The surface this binder covers on its target, a DUF6968 family protein from an unclassified Luteimonas, runs from the side of a helix across neighboring strands and loops. It mixes hydrophobic side chains with polar and charged ones, several of them acidic. The binder is an 81-residue minibinder that meets this surface with its third helix and some loop residues.

The target sequence: MDEDLPPIPDHDTPTIAERELVLREGEREQAVRVAFGTPRRDVPVADGGHDWRCPLRIVIGGDEIRRQGLGIDSWQALQVAFAIAREELATLAARPGAELRVLGVVLDPAHPELPHRPGPPWIP

The starting binder: QSLSDLVSNPEGFGFDPKGIRRFSERFIEALKNSKESKEVIKAKVDYTLLRILRLFESNPEVAKDPVAKDFVSFLQDYLKQ

Structure prediction before any mutation:
Amino acid sequence: MDEDLPPIPDHDTPTIAERELVLREGEREQAVRVAFGTPRRDVPVADGGHDWRCPLRIVIGGDEIRRQGLGIDSWQALQVAFAIAREELATLAARPGAELRVLGVVLDPAHPELPHRPGPPWIP
Amino acid sequence: QSLSDLVSNPEGFGFDPKGIRRFSERFIEALKNSKESKEVIKAKVDYTLLRILRLFESNPEVAKDPVAKDFVSFLQDYLKQ
């Protein structure tokens, strides 16, 4: 039997970073929102202390996916949450006939977290 | 048992060498069977490594165990890929 962490209440997870995307599947377009919440030190560990988790919400149209990144500190929890977010976006972009876009730019399904890098004058 | 289940288990791998050995076997099997991206797997490996190193600091008998040391080396090597 898996032991589940308690859900983080919505009022305790203010968004600290977010991105809007558009998922296009043929002629259908859906808004996608990726939002990271404030990391929290509420993951119990065997020695009686607590580790961190960073909540991640991905909303596709009206459907919500909730994930969380775990770490020994808030830095690592954020890094893990970003990795999970990239995987979820890559899964969306890998659907047959699907495109994932930010500001009209199609994301590479293998690298959906950086859809477009604004060019400084000397970008290689 | 999935990699996600192992990582999020608050019991973790306990405080003794037997617990670490059982966890390491399950973790390696889950890692081989995972269909998650390499990036997500490495993030979970990194978290697991730091949890074990923290345990070593407070539990010298675990830190001396050859299987526990081998597991740490395995995780460190995995992160270099």
């Amino acid at each position: 039997m898996d032991e589940d962490l308690p859900p983080i209440p919505d009022h305790d997870t203010p968004t600290i970073a977010e991105r809007e995307l558009v998922l296009r599947e043929g002629e259908r377009e859906q808004a996608v929102r990726v939002a990271f919440g404030t990391p929290r030190r509420d993951v119990p560990v065997a020695d009686g202390g607590h580790d961190w988790r960073c909540p991640l919400r991905i909303v596709i149209g009206g459907d919500e996916i909730r994930r969380q990144g775990l770490g020994i500190d808030s830095w690592q929890a954020l890094q893990v949450a970003f990795a999970i977010a990239r995987e979820e976006l890559a899964t969306l972009a890998a659907r047959p006939g699907a495109e994932l876009r930010v500001l009209g730019v199609v994301l590479d399904p293998a690298h959906p977290e950086l859809p477009h890098r604004p060019g400084p004058p000397w970008i290689p | 048992q999935s990699l996600s289940d192992l990582v999020s288990n608050p019991e973790g791998f306990g405080f003794d060498p037997k617990g670490i050995r059982r966890f390491s076997e399950r973790f390696i099997e889950a890692l081989k069977n995972s269909k998650e991206s390499k990036e997500v797997i490495k993030a979970k490996v990194d978290y697991t490594l730091l949890r074990i190193l923290r345990l070593f600091e407070s539990n010298p008998e675990v830190a001396k165990d050859p299987v526990a040391k081998d597991f740490v080396s395995f995780l460190q090597d995995y992160l270099k890929q």

All structures and effects on binding here are computed rather than measured, so they may be mistaken. Each candidate makes substitutions in the working design, meaning the best binder so far, and only an improvement is carried forward. Residues belong to the binder unless labelled as the target's.

Glu39, in the third helix, rests against target Ala83 and forms a salt bridge with target Arg86, while Arg51 grazes target Asp51 and Ile72. What happens to binding with Glu39→Pro/Arg51→Tyr?

Result: Predicted binding drops sharply, and the candidate has no reliable placement on the target. Proline removes a charge and may distort the helix, but either substitution could be responsible.

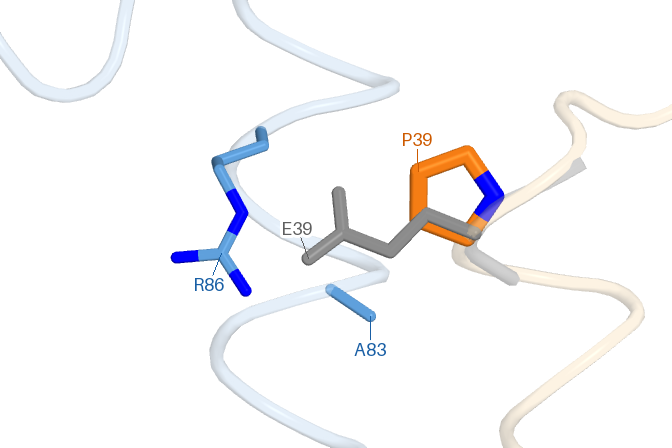
Glu39→Pro laid onto the earlier pose beside target Ala83 and Arg86, with the old side chain gray, the new one orange and target residues blue. Throughout, dashed lines are the polar contacts of just the one model drawn; some don't hold up in repeat predictions, and the text doesn't count them.

Ser8, in the first helix, lightly touches target Glu3, Leu5 and Leu70. Does Ser8→Arg damage the interface?

Result: Yes, binding is expected to suffer. Arginine only brushes target Asp2, Asp4, Leu5 and Leu70. It forms no salt bridge, so it may add bulk for little return.

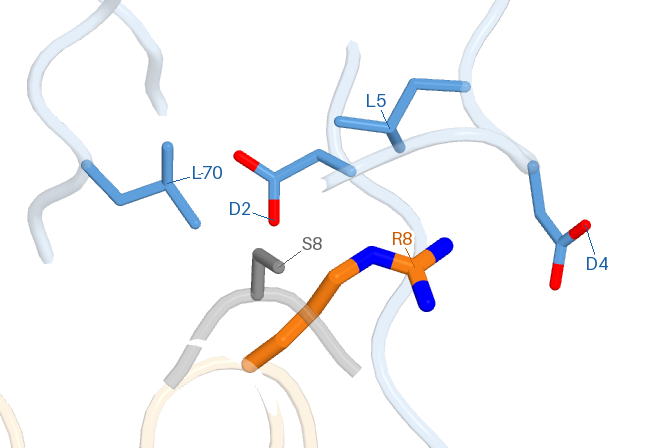
Ser8→Arg with target Asp2, Asp4, Leu5 and Leu70.

Would Glu39→Asp, which shortens the salt-bridge partner of target Arg86, make binding worse or better?

Result: Worse, by prediction, with no dependable bound arrangement. The charge is unchanged, which suggests that glutamate's extra length helps it fit against target Ala83 and Arg86.

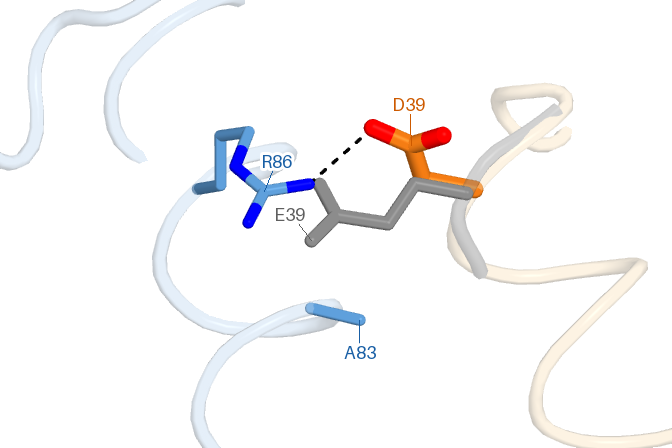
Glu39→Asp with target Ala83 and Arg86.

On the third helix, Val40 nestles against target Ala83, Ile84 and Glu87, and Ala43 against target Val80. What does Val40→Ile/Ala43→Gly do to binding?

Result: Computed binding falls steeply, and no convincing complex emerges. Isoleucine may crowd the target helix, or glycine may give up packing and loosen the binder's own helix.

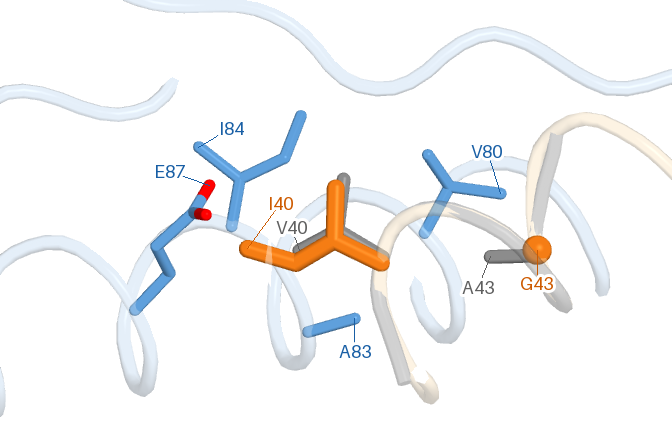
Val40→Ile/Ala43→Gly laid onto the earlier pose, with target Val80, Ala83, Ile84 and Glu87.

Ser8 skims the target's N-terminal segment and Leu70, and the loop residue Phe15 lies against target Ala46 and Asp47. Does Ser8→His/Phe15→Tyr harm the interface?

Result: No, predicted binding holds about level, and the working design stays. His8 hydrogen-bonds to target Asp2 and leans on target Leu70, Tyr15 bonds to the backbone of target Ala46, and Glu11 settles against that same alanine. These extra contacts bring no clear gain, perhaps because exposed hydrogen bonds merely replace bonds to water.

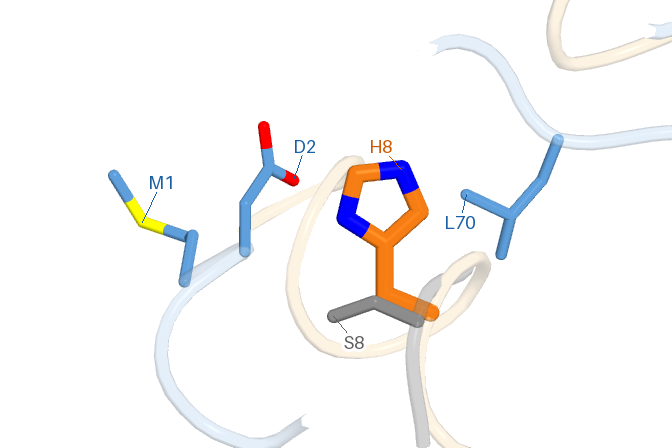
Ser8→His with target Met1, Asp2 and Leu70.

Arg51, on the third helix, makes only glancing contact with target Asp51 and Ile72. Would Arg51→Ala be worse or better?

Result: Far worse in the prediction, with no trustworthy pose. Such light contacts do not explain the loss, though arginine's positive charge may complement this acidic patch.

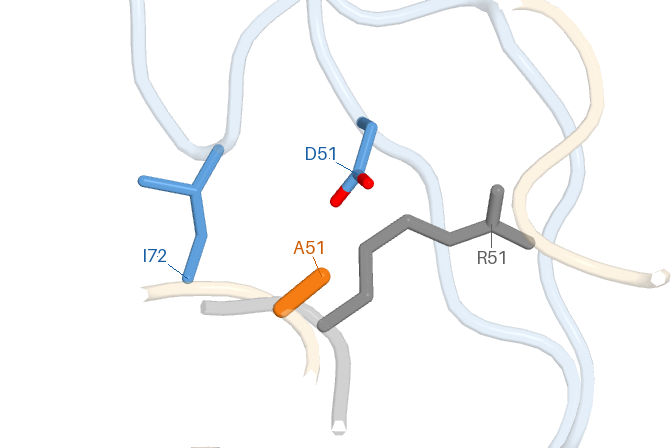
Arg51→Ala with target Asp51 and Ile72.

Next door, Leu50 sits against target Ile72. What happens if we introduce Leu50→Ser?

Result: Predicted binding increases, and this becomes the working design. Serine keeps the contact with target Ile72 and adds a hydrogen bond to target Gln76, which also gains a backbone hydrogen bond from Asp46. A small polar side chain seems to let the helix settle more snugly.

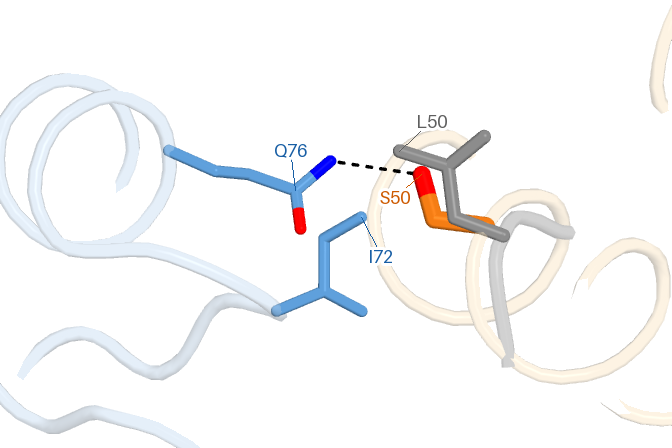
Leu50→Ser with target Ile72 and Gln76.

Phe15 now grazes target Ala46, Ala43 meets target Val80, Ser50 engages target Ile72 and Gln76, and Arg54 pairs with target Asp51. Does Phe15→Trp/Ala43→Val/Ser50→Val/Arg54→Ile damage the interface?

Result: Yes, modelled binding suffers badly, and the binder's position becomes uncertain. The new side chains cannot supply the serine's hydrogen bond or the arginine's salt bridge, and Val43 may be too large, but the blame cannot be divided.

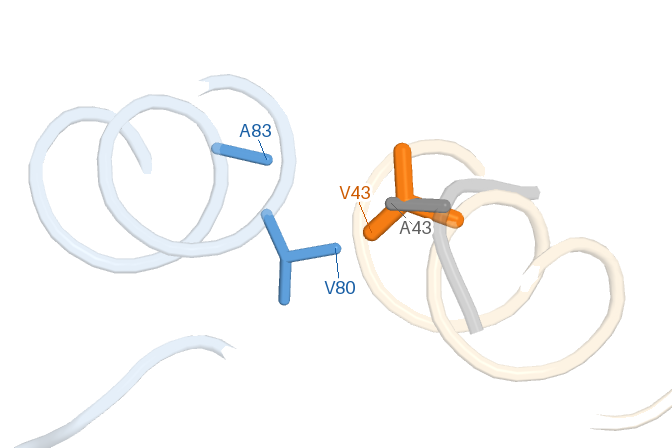
Ala43→Val with target Val80 and Ala83.

Would Phe15→Tyr alone, at that light contact with target Ala46, make binding worse or better?

Result: Neither, as computed, so phenylalanine stays. Tyrosine lies against target Asp47 and hydrogen-bonds to its backbone. Once again, its hydroxyl appears to earn about as much as it costs.

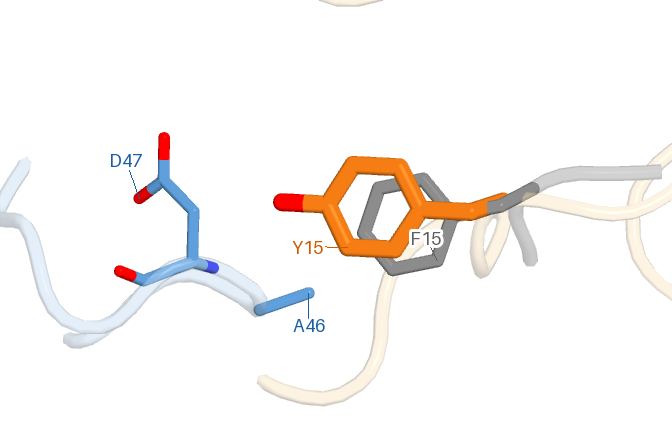
Phe15→Tyr with target Ala46 and Asp47.

Ser50 touches target Ile72 and hydrogen-bonds to target Gln76. How does binding respond to Ser50→Asn?

Result: It is predicted to decrease. Asparagine still meets target Ile72, but target Gln76 loses both the bond from this position and the backbone bond from Asp46. Polarity alone is apparently insufficient without serine's size and geometry.

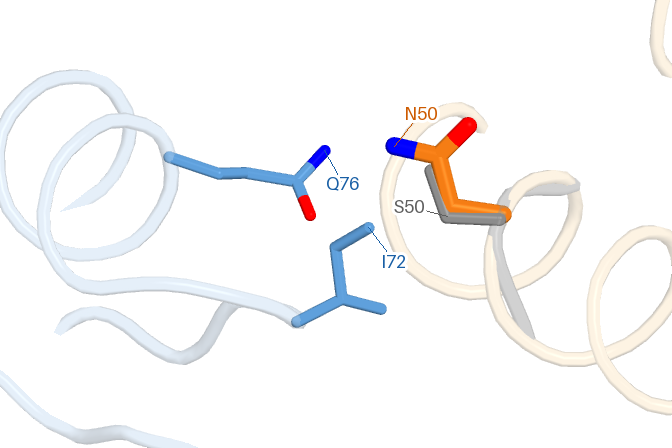
Ser50→Asn with target Ile72 and Gln76.

The loop residue Glu36 sits against the like-charged target Glu87. In the third helix, Tyr47 hydrogen-bonds to target Asp51 and covers target Leu70, Gly71, Ile72 and Gln76. Does Glu36→Arg/Tyr47→Arg hurt?

Result: Yes, binding is expected to weaken. That is despite new salt bridges from Arg36 to target Glu87, Arg47 to target Asp2 and Arg51 to target Asp51, plus a hydrogen bond from Ser37 to target Glu87. Position 47 loses touch with target Asp51 and Ile72, so giving up the tyrosine plausibly outweighs those gains, though neither substitution is isolated.

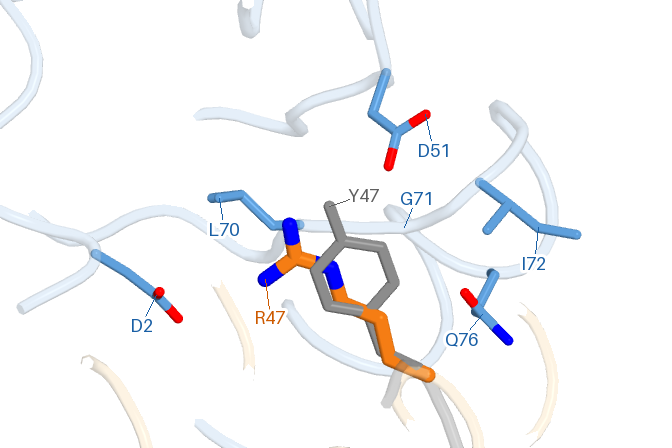
Tyr47→Arg with target Asp2, Asp51, Leu70, Gly71, Ile72 and Gln76.

Would Glu36→His, replacing the acid beside target Glu87, leave binding worse or better?

Result: Better, by prediction, and histidine joins the working design. It rests against target Glu87 and hydrogen-bonds to it, and Ser37 adds a bond of its own. The likely benefit is that repulsion gives way to a polar partnership.

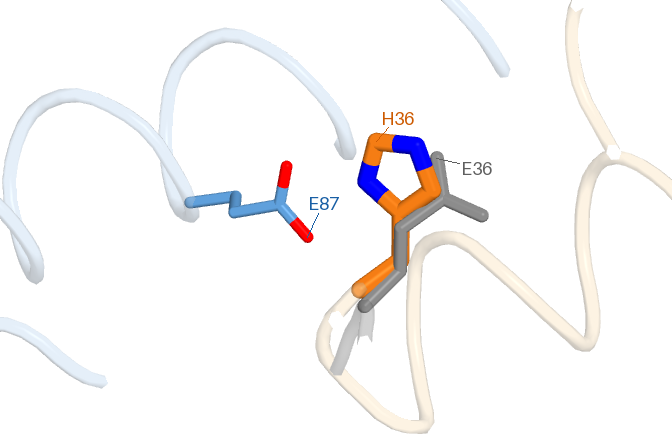
Glu36→His with target Glu87.

Pro10, in a loop, just reaches target Ala46, while Ala43 presses on target Val80. What happens with Pro10→Tyr/Ala43→Thr?

Result: Computed binding decreases greatly. Tyr10 finds no lasting contact, Thr43 still meets target Val80, and Glu11 gains a hydrogen bond to the backbone of target Ala46. The contacts hardly explain so large a drop, but a looser loop or a crowded helix might.

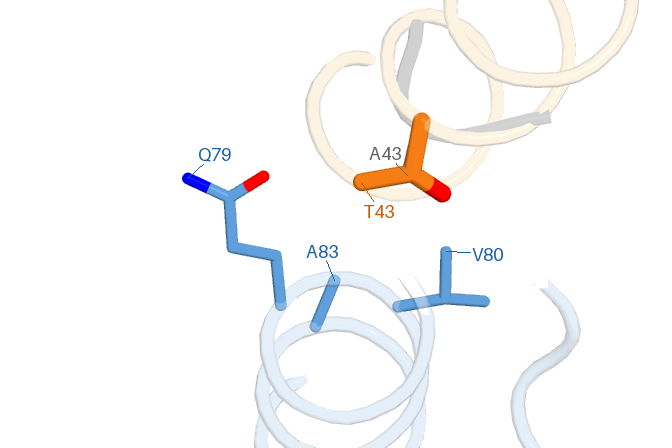
Ala43→Thr with target Gln79, Val80 and Ala83.

His36 both touches and hydrogen-bonds to target Glu87. Does His36→Gln damage the interface?

Result: Yes, predicted binding suffers. Glutamine only grazes target Glu87, suggesting that histidine offers a useful fit beyond simply lacking a negative charge.

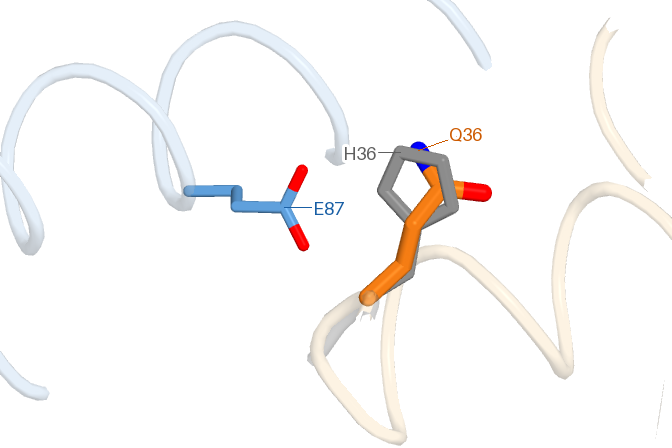
His36→Gln with target Glu87.

Pro10 skims target Ala46, Glu39 and Val40 together cover target Ala83, Ile84, Arg86 and Glu87, and Asp46 hydrogen-bonds to target Gln76. Would Pro10→Ala/Glu39→Asp/Val40→Leu/Asp46→Phe be worse or better?

Result: Much worse, as modelled. Ala10 has no stable contact, Asp39 keeps the salt bridge but leaves target Ala83, Leu40 leaves target Glu87, and Phe46 merely brushes target Gln76. Lost packing and lost hydrogen bonds may both contribute.

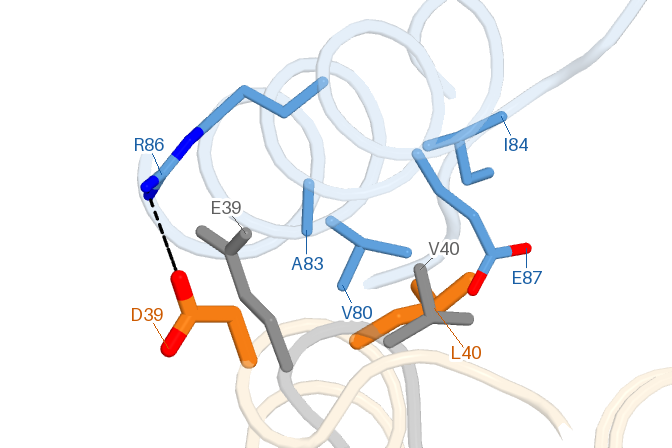
Glu39→Asp/Val40→Leu with target Val80, Ala83, Ile84, Arg86 and Glu87.

In the current working design, Phe15 lies against target Ala46 and Asp47, while Ile41 in the third helix has no consistent target contact. What does Phe15→Asn/Ile41→Lys do?

Result: Predicted binding increases, and both substitutions are kept. Neither new residue holds on to the target, but Pro10 regains a backbone-to-backbone hydrogen bond with target Ala46 that the starting design had. The benefit may be indirect, through loop shape or a more polar surface, and could come from either change.

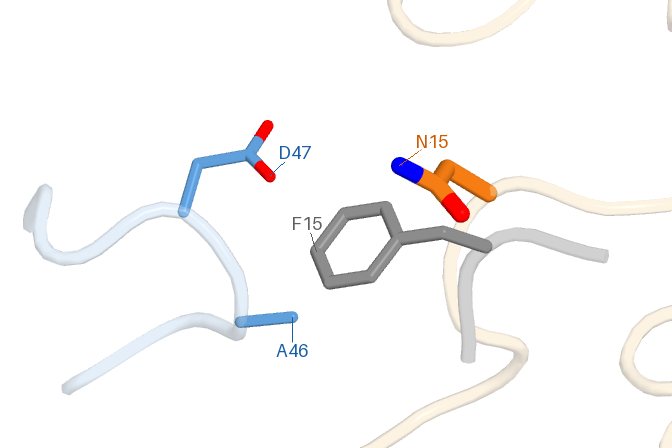
Phe15→Asn with target Ala46 and Asp47.

Lys44, on the third helix, is in faint contact with target Glu3. Does Lys44→His harm the interface?

Result: No, binding is expected to stay about the same, so the working design is unchanged. Histidine grazes target Val80, and the backbone bond between Pro10 and target Ala46 disappears, which suggests that bond is dispensable.

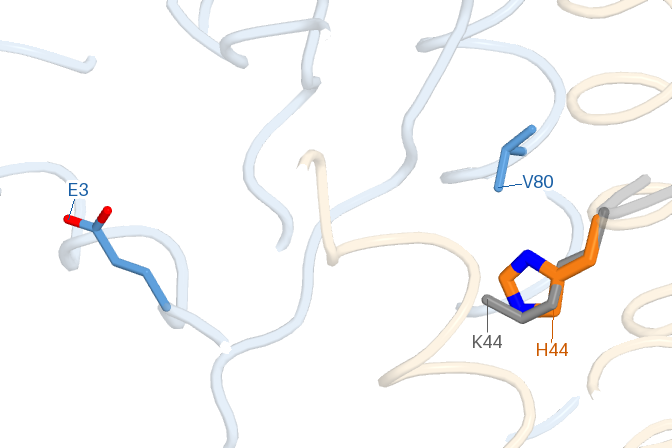
Lys44→His with target Glu3 and Val80.

His36 now touches target Met1 as well as bonding to target Glu87. Would His36→Asp make binding worse or better?

Result: Far worse, by prediction. Aspartate puts a negative charge near target Glu87, and Ser37 loses a hydrogen bond to that residue. Repulsion is the likely cause, in keeping with the earlier gain from replacing glutamate.

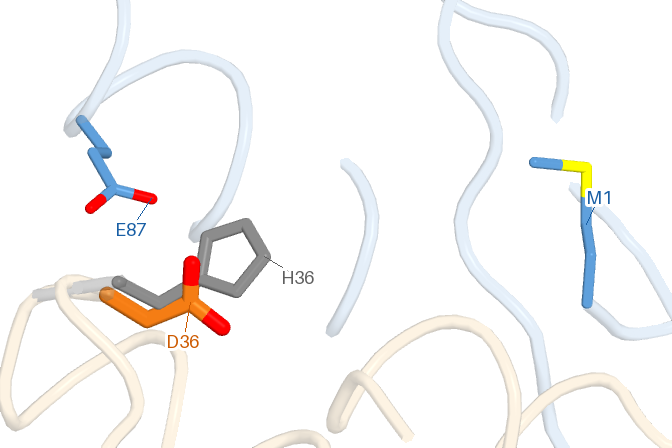
His36→Asp with target Met1 and Glu87.

The loop residue Glu11 brushes target Ala46 and Lys44 brushes target Glu3, while Leu55 and Ser58, late in the third helix, make no persistent contact. What happens with Glu11→Gln/Lys44→Leu/Leu55→Thr/Ser58→Lys?

Result: Modelled binding increases, and the whole set is kept. The binder shifts, with Gln11 against target Pro44 and Val45, Lys58 against target Asp47, and light touches from Leu44 on target Val80 and Thr55 on target Asp47. Pro10 trades target Pro44 and Ala46 for target Val43 and Leu70, Asn15 bonds to the backbone of target Ala46, and Tyr47 leaves target Ile72. A better charge match near the target's acidic loop may help, though no single substitution can claim the gain.

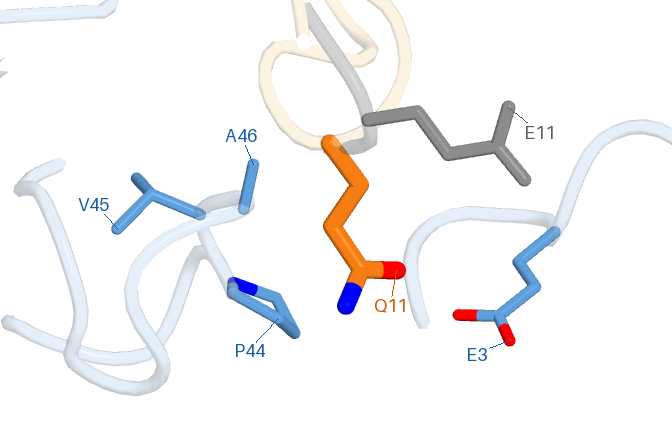
Glu11→Gln with target Glu3, Pro44, Val45 and Ala46.

That candidate is the best overall and is predicted to bind far better than the start. It carries Glu11→Gln/Phe15→Asn/Glu36→His/Ile41→Lys/Lys44→Leu/Leu50→Ser/Leu55→Thr/Ser58→Lys.

Its sequence: QSLSDLVSNPQGFGNDPKGIRRFSERFIEALKNSKHSKEVKKALVDYTLSRILRTFEKNPEVAKDPVAKDFVSFLQDYLKQ

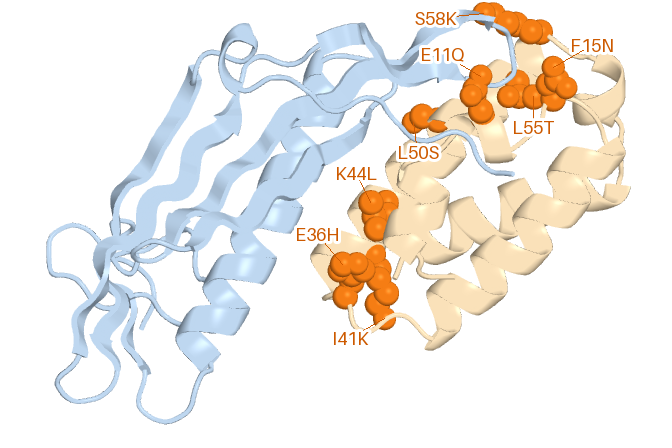
The final complex, with the target pale blue, the binder pale orange and side chains that differ from the start as orange spheres.

So what does this target want? Along its helix, the predictions favor compact hydrophobic residues, Val40 and Ala43, against target Val80, Ala83 and Ile84. Polar partners flank them: Glu39 for target Arg86, and His36 and Ser37 for target Glu87. In the middle, they favor Asp46 and a small Ser50 bonding to target Gln76, with Tyr47 lying across target Leu70 and Gly71. Around target Asp47 and Asp51 they favor positive charge, with Arg51 bridging to both in the final model and Lys58 alongside. Pro10, Gln11 and Asn15 cover target Val43 through Ala46, with no need for an aromatic ring at position 15.

The predictions argue against an acid at binder position 36, a shorter acid at 39, leucine or asparagine at 50, and removing Arg51. Replacing Pro10, Val40, Ala43, Asp46, Tyr47 or Arg54 also looks risky, although that evidence comes only from combined substitutions. Extra hydrogen bonds or salt bridges do not by themselves ensure better predicted binding.